# Shaping a minibinder for a DUF4288 protein

The starting design is an 86-residue minibinder against a DUF4288 domain-containing protein from Streptomycetaceae. Its first strand pairs with a target strand through backbone hydrogen bonds, while its first and third helices lie across the target's sheet and nearby loops.

Target: MAAADVADEKSWYAVRCVFRWDAWEGAPYEERLTLWQAVSMDQAIARAEGEARTYARENGHRYLELAQCYHLATGGRPDDGDEVFSLLRDSSLDEEAYLDRHFDTGREHQGVTTEG

Starting binder: GPRYQKFTEDDKDNPEAVLMIMMATFVILKLDGDPDLDEDAGIAEMEQLVEDQKARAAATGDQKDINTAEDMSEELAAFKAHVAKL

Computed backbone of the complex, before any changes:
């Protein structure tokens, strides 16, 4: 009796979330790429954001509410939430400029801010 | 509001997305102990992807391509440091 399992098939996803360490010298940004099993990209994002908010609260960091999700064809042994890597980046950019510069928002190539 | 972007293996024209997928896949295989994982070849493939993006940036002079090459270089360096601790 295997017919009941089709609706619950899961894939692995990687989710990149972005944080700011407001209380740290220089208020650096952190990017964390973590692994999740889920039935959809929306579910993977929701699970990763749950972990992101817990991580931020426990460490005194601030989650910037940006998540990029990558579907993976492979399976394996890692646990939900396992980290692929993290990147701490010192930057003088404010948050909107940081996200525009390093993430695809459509504004990252603009060098002039005042002609409007 | 939160910003969400979604990528699959069909996003081959986005080199940073390809790199992220390669890194995540590498970690799954490494933690699983997959005997077919060739770690040196996997890292070399990621290094080649970064070098290809640097060459693209040099050829186009486009600031977006330059930014992407810089981001991918930093991401791969952080990844290698992470993998060394696994």
């Amino acid at each position: 009796m295997a017919a009941a399992d089709v609706a619950d098939e899961k894939s692995w996803y990687a989710v990149r979330c972005v944080f700011r360490w407001d209380a740290w010298e220089g208020a650096p940004y952190e990017e964390r790429l973590t692994l999740w099993q889920a039935v959809s990209m929306d579910q993977a994002i929701a699970r990763a954001e749950g972990e992101a908010r817990t991580y931020a609260r426990e460490n005194g960091h601030r989650y910037l509410e940006l998540a990029q999700c990558y579907h993976l064809a492979t399976g394996g042994r890692p646990d939900d939430g396992d980290e692929v890597f993290s990147l701490l980046r010192d930057s003088s950019l404010d948050e909107e400029a940081y996200l525009d510069r390093h993430f695809d928002t459509g504004r990252e190539h603009q060098g002039v801010t005042t002609e409007g | 509001g939160p910003r969400y972007q979604k990528f699959t293996e069909d996003d081959k024209d986005n080199p940073e997305a390809v790199l992220m997928i390669m890194m995540a896949t590498f970690v799954i295989l490494k933690l699983d102990g997959d005997p077919d994982l060739d770690e040196d070849a996997g890292i070399a493939e990621m290094e080649q992807l970064v070098e290809d993006q640097k060459a693209r940036a040099a050829a186009t002079g486009d600031q977006k391509d330059i930014n992407t090459a810089e981001d991918m270089s930093e991401e791969l360096a952080a990844f290698k440091a992470h993998v060394a601790k696994l």

The first helix makes mostly hydrophobic contacts, and the third offers acidic side chains to target arginines. Every structure and effect on binding here is a computed estimate, presumably sensible but never measured. Each mutant is made from the incumbent, the best design so far, and compared with it. Mutations always refer to the binder.

## 1. Q5L/E16K

Q: What does Q5L/E16K do in the strand and first helix?

A: It is predicted to impair binding. Binder Leu5 keeps the backbone pairing but loses glutamine's hydrogen bonds to target Gln68 and Asp104. Binder Lys16 puts a positive charge beside target Arg16, where glutamate makes a salt bridge. Either could be responsible.

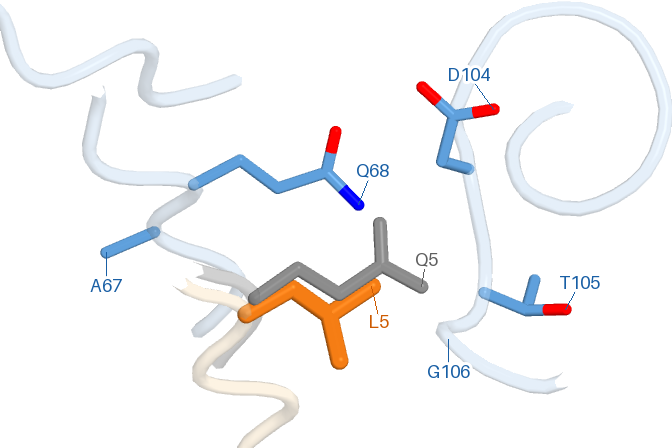
Q5L, with the old side chain gray, the new one orange, and target residues including Gln68, Asp104 and Thr105 blue. These views use one predicted model apiece and draw its polar contacts as dashes; some don't hold up in repeat predictions, and the text doesn't count them.

## 2. R3F

Q: How does R3F fare at the start of the strand?

A: It scores below the incumbent. Phenylalanine preserves the backbone bonds and the contact with target Leu66, and removes a like charge near target Arg107, so the contacts leave the decline unexplained.

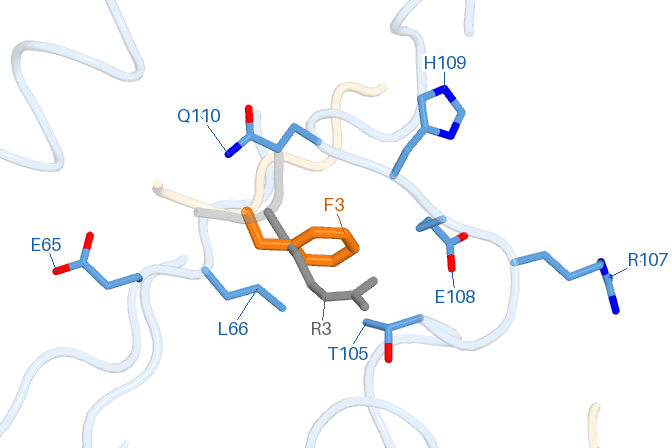
R3F near target Glu65, Leu66 and Arg107.

## 3. N67I

Q: And N67I, in the third helix?

A: Predicted binding is stronger, and this mutant becomes the incumbent. Both side chains rest against target Arg101, whose aliphatic stem may suit isoleucine better. The gain comes even though binder Glu70 and Asp71 lose their salt bridges to that arginine.

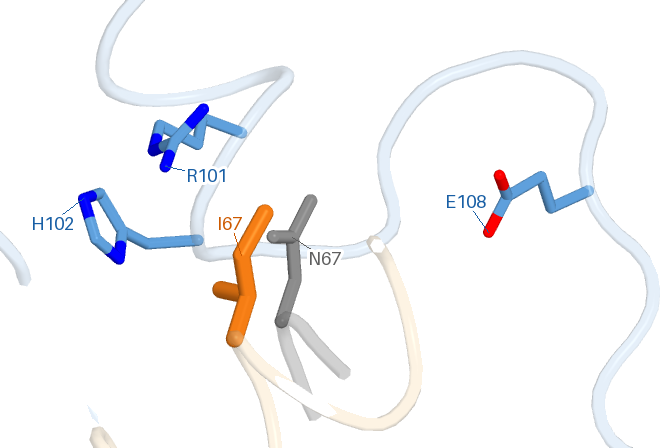
N67I beside target Arg101 and His102.

## 4. K6Y

Q: What happens when K6Y puts a ring in the strand?

A: The mutant scores far below the incumbent. Tyrosine gives up lysine's salt bridge to target Asp42 and contact with Ile45, engaging target His109 and Gln110 instead. Binder Arg3 also loses its backbone bonds to target Glu65 and Ala67, suggesting that the strand partly unzips.

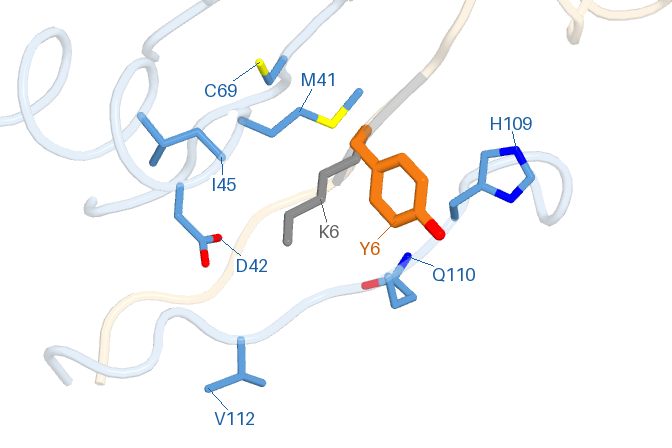
K6Y among target Met41, Asp42, Ile45 and His109.

## 5. R3K/K6Y

Q: What about the combination R3K/K6Y?

A: The calculation strongly disfavors it. Binder Lys3 only grazes the target, without arginine's backbone pairing or the salt bridges it now makes to target Glu96 and Asp100. The links from binder position 6 to target Asp42 and from binder Tyr4 to target Glu49 also go, again suggesting a loosened strand.

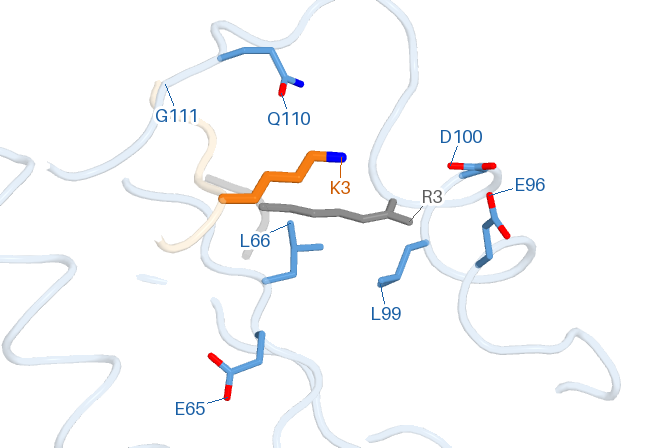
R3K with target Glu65, Leu66, Glu96 and Asp100.

## 6. Y4F

Q: Y4F removes one hydroxyl from the strand. What follows?

A: Predicted binding is weaker. The ring still meets target Ile45 and Ala67 but cannot hydrogen-bond to target Glu49. That bond probably matters, although binder Arg3 also loses its bridge to target Asp100.

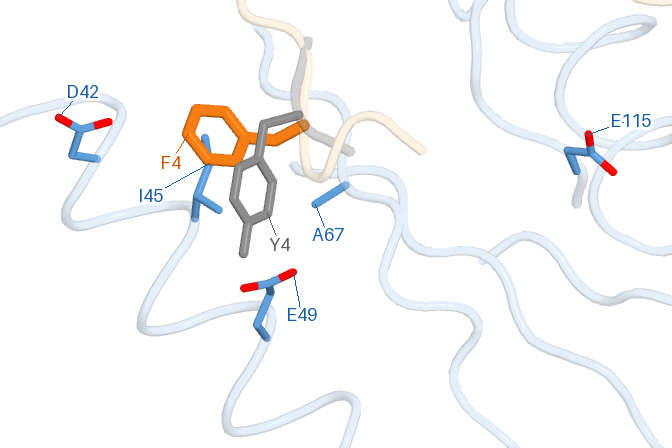
Y4F near target Ile45, Glu49 and Ala67.

## 7. Y4M/D32Q

Q: How does Y4M/D32Q, in the strand and first helix, compare?

A: It is computed to be highly unfavorable. Binder Met4 retains target Ile45 but loses Glu49 and Ala67. Binder Gln32 hydrogen-bonds to the target backbone at Gly75 instead of Arg77. The result fits a need for a polar partner for target Glu49, though the two mutations are not separated.

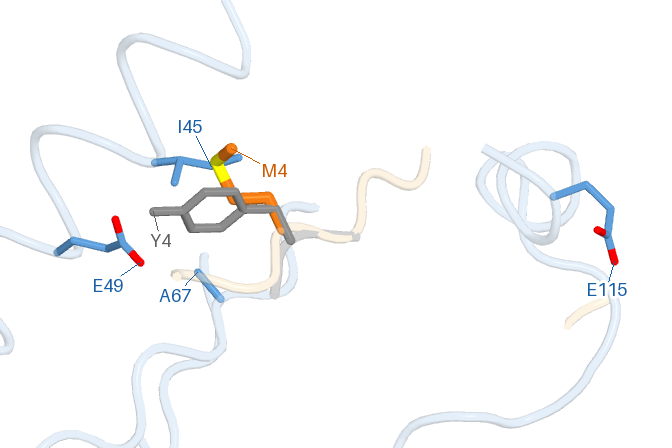
Y4M with target Ile45, Glu49 and Ala67.

## 8. T25Y/H82R

Q: What comes of T25Y/H82R, one mutation in each contacting helix?

A: The calculation disfavors the pair. Binder Tyr25 adds contacts with target Leu72 and Ala73, but binder Ile21 and Ile28 lose touch with target Leu72 and Thr74, respectively, perhaps crowded out by the ring. Binder Arg82 also lacks histidine's contact with target Val84.

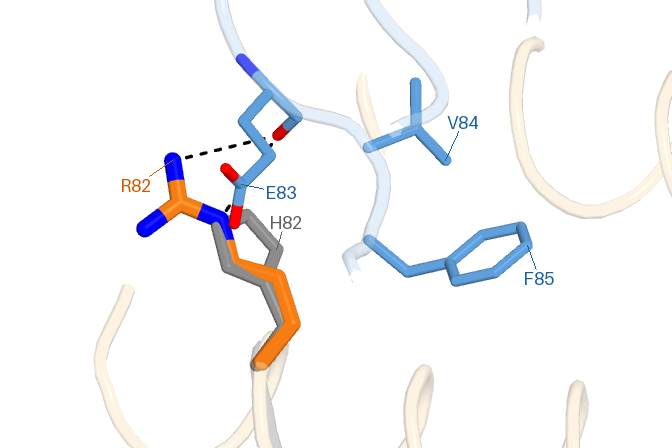
H82R beside target Glu83, Val84 and Phe85.

## 9. E75W

Q: How does the third helix respond to E75W?

A: Predicted binding is much weaker. Tryptophan lies against several target residues and hydrogen-bonds to target Glu31, but forfeits salt bridges to target Arg16 and Arg89. Binder Phe79 and His82 lose contacts too. Added bulk apparently cannot replace an acid between two arginines.

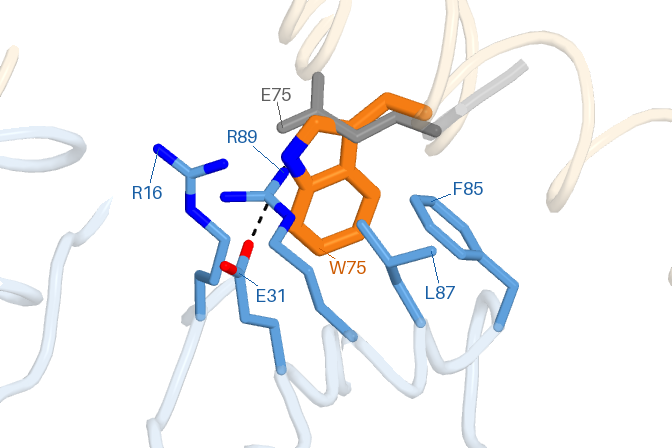
E75W among target Arg16, Glu31, Phe85 and Arg89.

## 10. T25N

Q: What does T25N change in the first helix?

A: The mutant scores about level with the incumbent, which stays. Asparagine merely brushes target Thr74, where threonine sits snugly, while the binder's strand gains contacts elsewhere. This bit of packing may contribute little, or its loss may be offset.

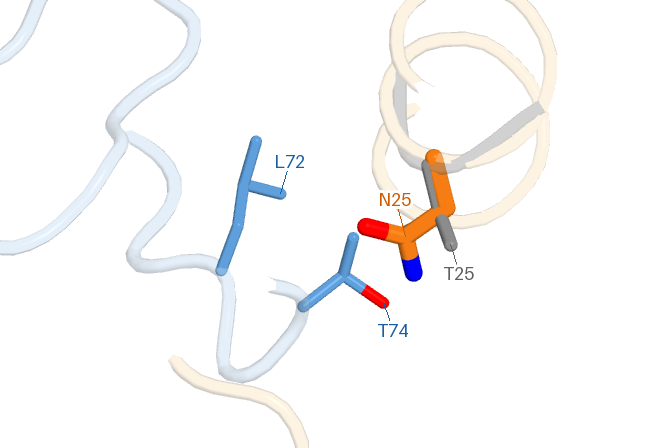
T25N near target Leu72 and Thr74.

## 11. L31F

Q: And L31F, farther along that helix?

A: It is predicted to impair binding severely. Phenylalanine keeps the contact with target Pro78 but loses Asp82, and binder Asp32 loses its hydrogen bond to the backbone of target Arg77. The rigid ring may fit this loop poorly.

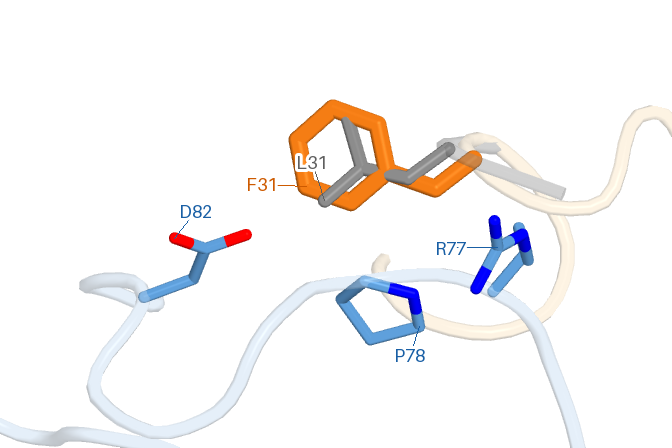
L31F beside target Arg77, Pro78 and Asp82.

## 12. E74Q

Q: What if E74Q removes a charge from the third helix?

A: Predicted binding is essentially unchanged, and the mutation is not kept. Glutamine still touches target Leu87 and replaces the salt bridge to target Arg89 with a hydrogen bond. That may suffice because binder Glu75 still supplies a countercharge.

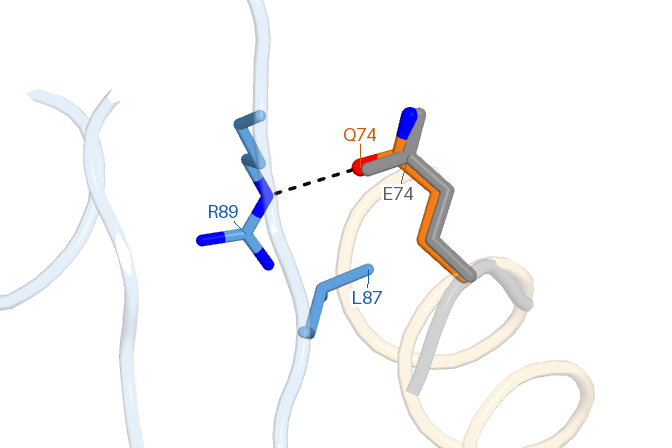
E74Q with target Leu87 and Arg89.

## 13. Y4R/L31K

Q: Y4R/L31K adds two positive charges. How does it fare?

A: It scores above the incumbent and replaces it. Binder Arg4 keeps the contact with target Ile45 and turns the hydrogen bond to target Glu49 into a salt bridge, despite target Arg53 nearby. Binder Lys31 bridges to target Asp82. Both plausibly help by matching an acid, but neither is tested alone.

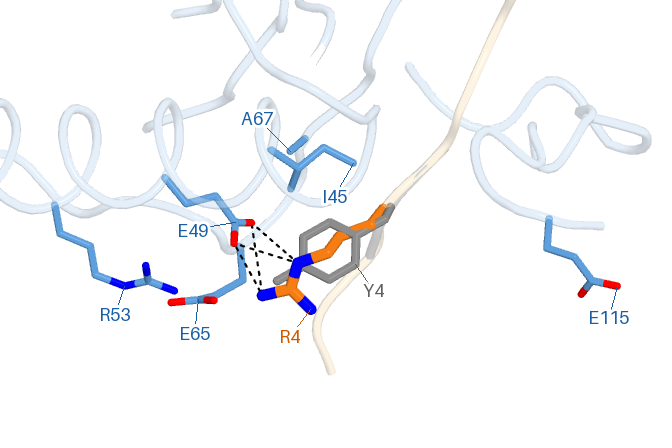
Y4R among target Ile45, Glu49, Arg53 and Glu65.

## 14. K6Y

Q: What does K6Y do in this incumbent?

A: It is computed to be roughly neutral and is not carried forward. Tyrosine now retains target Ile45 and hydrogen-bonds to target Asp42, and binder Arg3 stays paired. The earlier penalty therefore seems to reflect how the whole strand settles, which depends on the surrounding sequence.

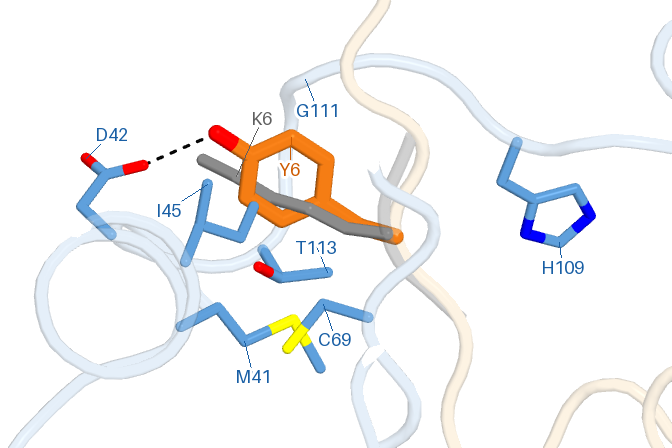
K6Y with target Met41, Asp42, Ile45 and His109.

## 15. D11Y

Q: What about D11Y, in the loop after the strand?

A: This mutant scores below the incumbent. Aspartate and tyrosine both lean on target His109, and the contacts offer no explanation.

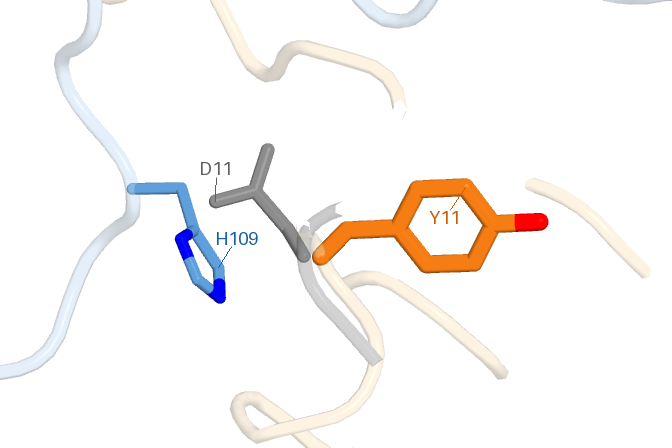
D11Y beside target His109.

## 16. R3K/I67Y

Q: How does R3K/I67Y play out across the strand and third helix?

A: It is computed to be unfavorable. Binder Lys3 bridges to target Glu49, near Arg53, abandoning the backbone pairing and the bridges to target Glu96 and Asp100. Binder Tyr67 stays against target Arg101, which regains its bridges to binder Glu70 and Asp71. The disturbed strand seems the likelier cause, though it is not isolated.

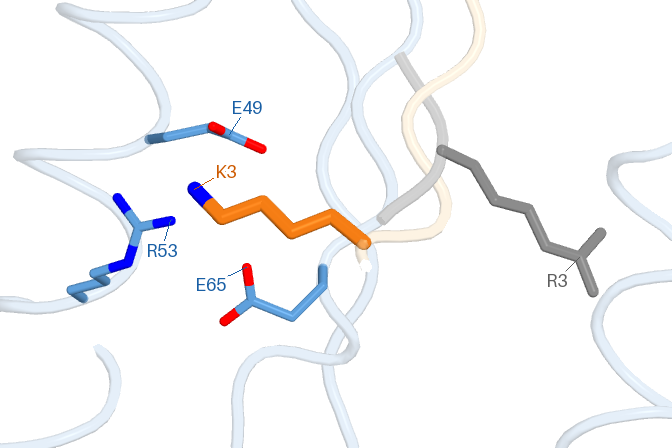
R3K near target Glu49, Arg53 and Glu65, with the old binder overlaid on the new pose.

## 17. I21M/D32W

Q: What is the effect of I21M/D32W in the first helix?

A: Predicted binding is far weaker. Binder Met21 keeps isoleucine's partners, target Tyr70 and Leu72. Binder Trp32 trades the salt bridge that aspartate now makes with target Arg77 for packing along that loop. Bulk there may be costly, but so may losing isoleucine's branched shape.

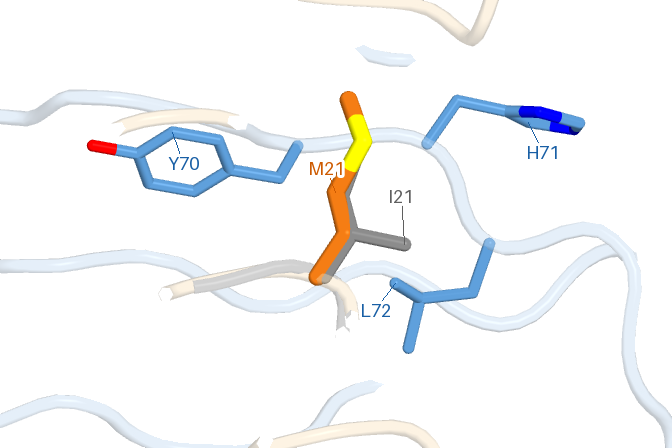
I21M with target Tyr70, His71 and Leu72.

## 18. D32S

Q: What happens with D32S, facing that same loop?

A: The calculation favors it, making it the incumbent. Serine exchanges the salt bridge with target Arg77 for a hydrogen bond to its backbone, and binder Arg4 gains a bridge to target Glu65. A small polar side chain may fit more easily beside this glycine-rich loop.

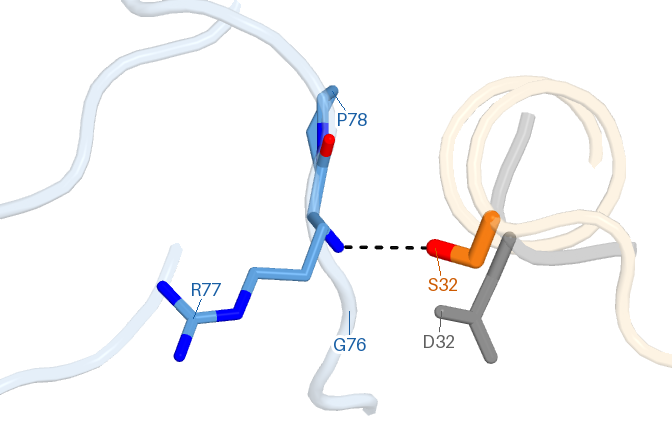
D32S beside target Gly76, Arg77 and Pro78.

## What this target wants

The best design carries Y4R/L31K/D32S/N67I. It scores far above the start, and its interface is predicted with confidence.

Final binder: GPRRQKFTEDDKDNPEAVLMIMMATFVILKKSGDPDLDEDAGIAEMEQLVEDQKARAAATGDQKDIITAEDMSEELAAFKAHVAKL

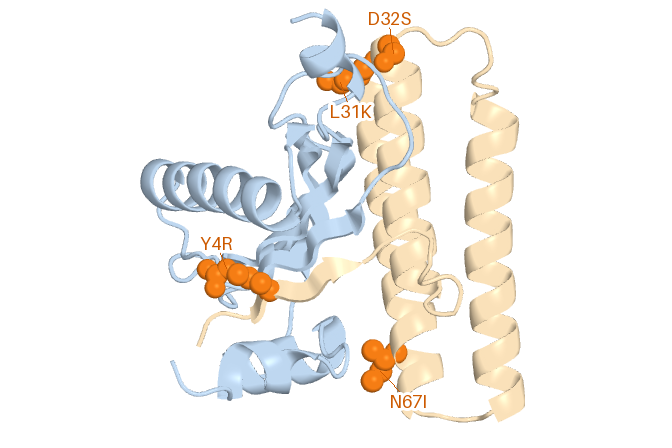
The final complex, with the target pale blue, the binder pale orange and the side chains that differ from the start as orange spheres.

The predictions favor a binder strand that stays paired through Arg3, Gln5 and Phe7, with side chains that meet the target's acids. Arginine suits position 3, position 4 appears to need a donor or positive charge for target Glu49, and lysine is the dependable choice at 6, opposite target Asp42.

In the modelled first helix, binder Met20, Ile21, Ala24, Val27 and Ile28 cover a hydrophobic surface that includes target Leu35, Tyr70, Leu72 and Phe85. At that helix's end, the favored design has lysine at 31 and a small polar residue at 32. In the third helix, the predictions favor isoleucine at 67 and an acid at 75, between target Arg16 and Arg89, while 74 tolerates a neutral amide.

They argue against unpairing the strand, against large aromatics at binder positions 31 and 75, and, less certainly because the mutations come in pairs, against bulk at 32 or a positive charge at 16.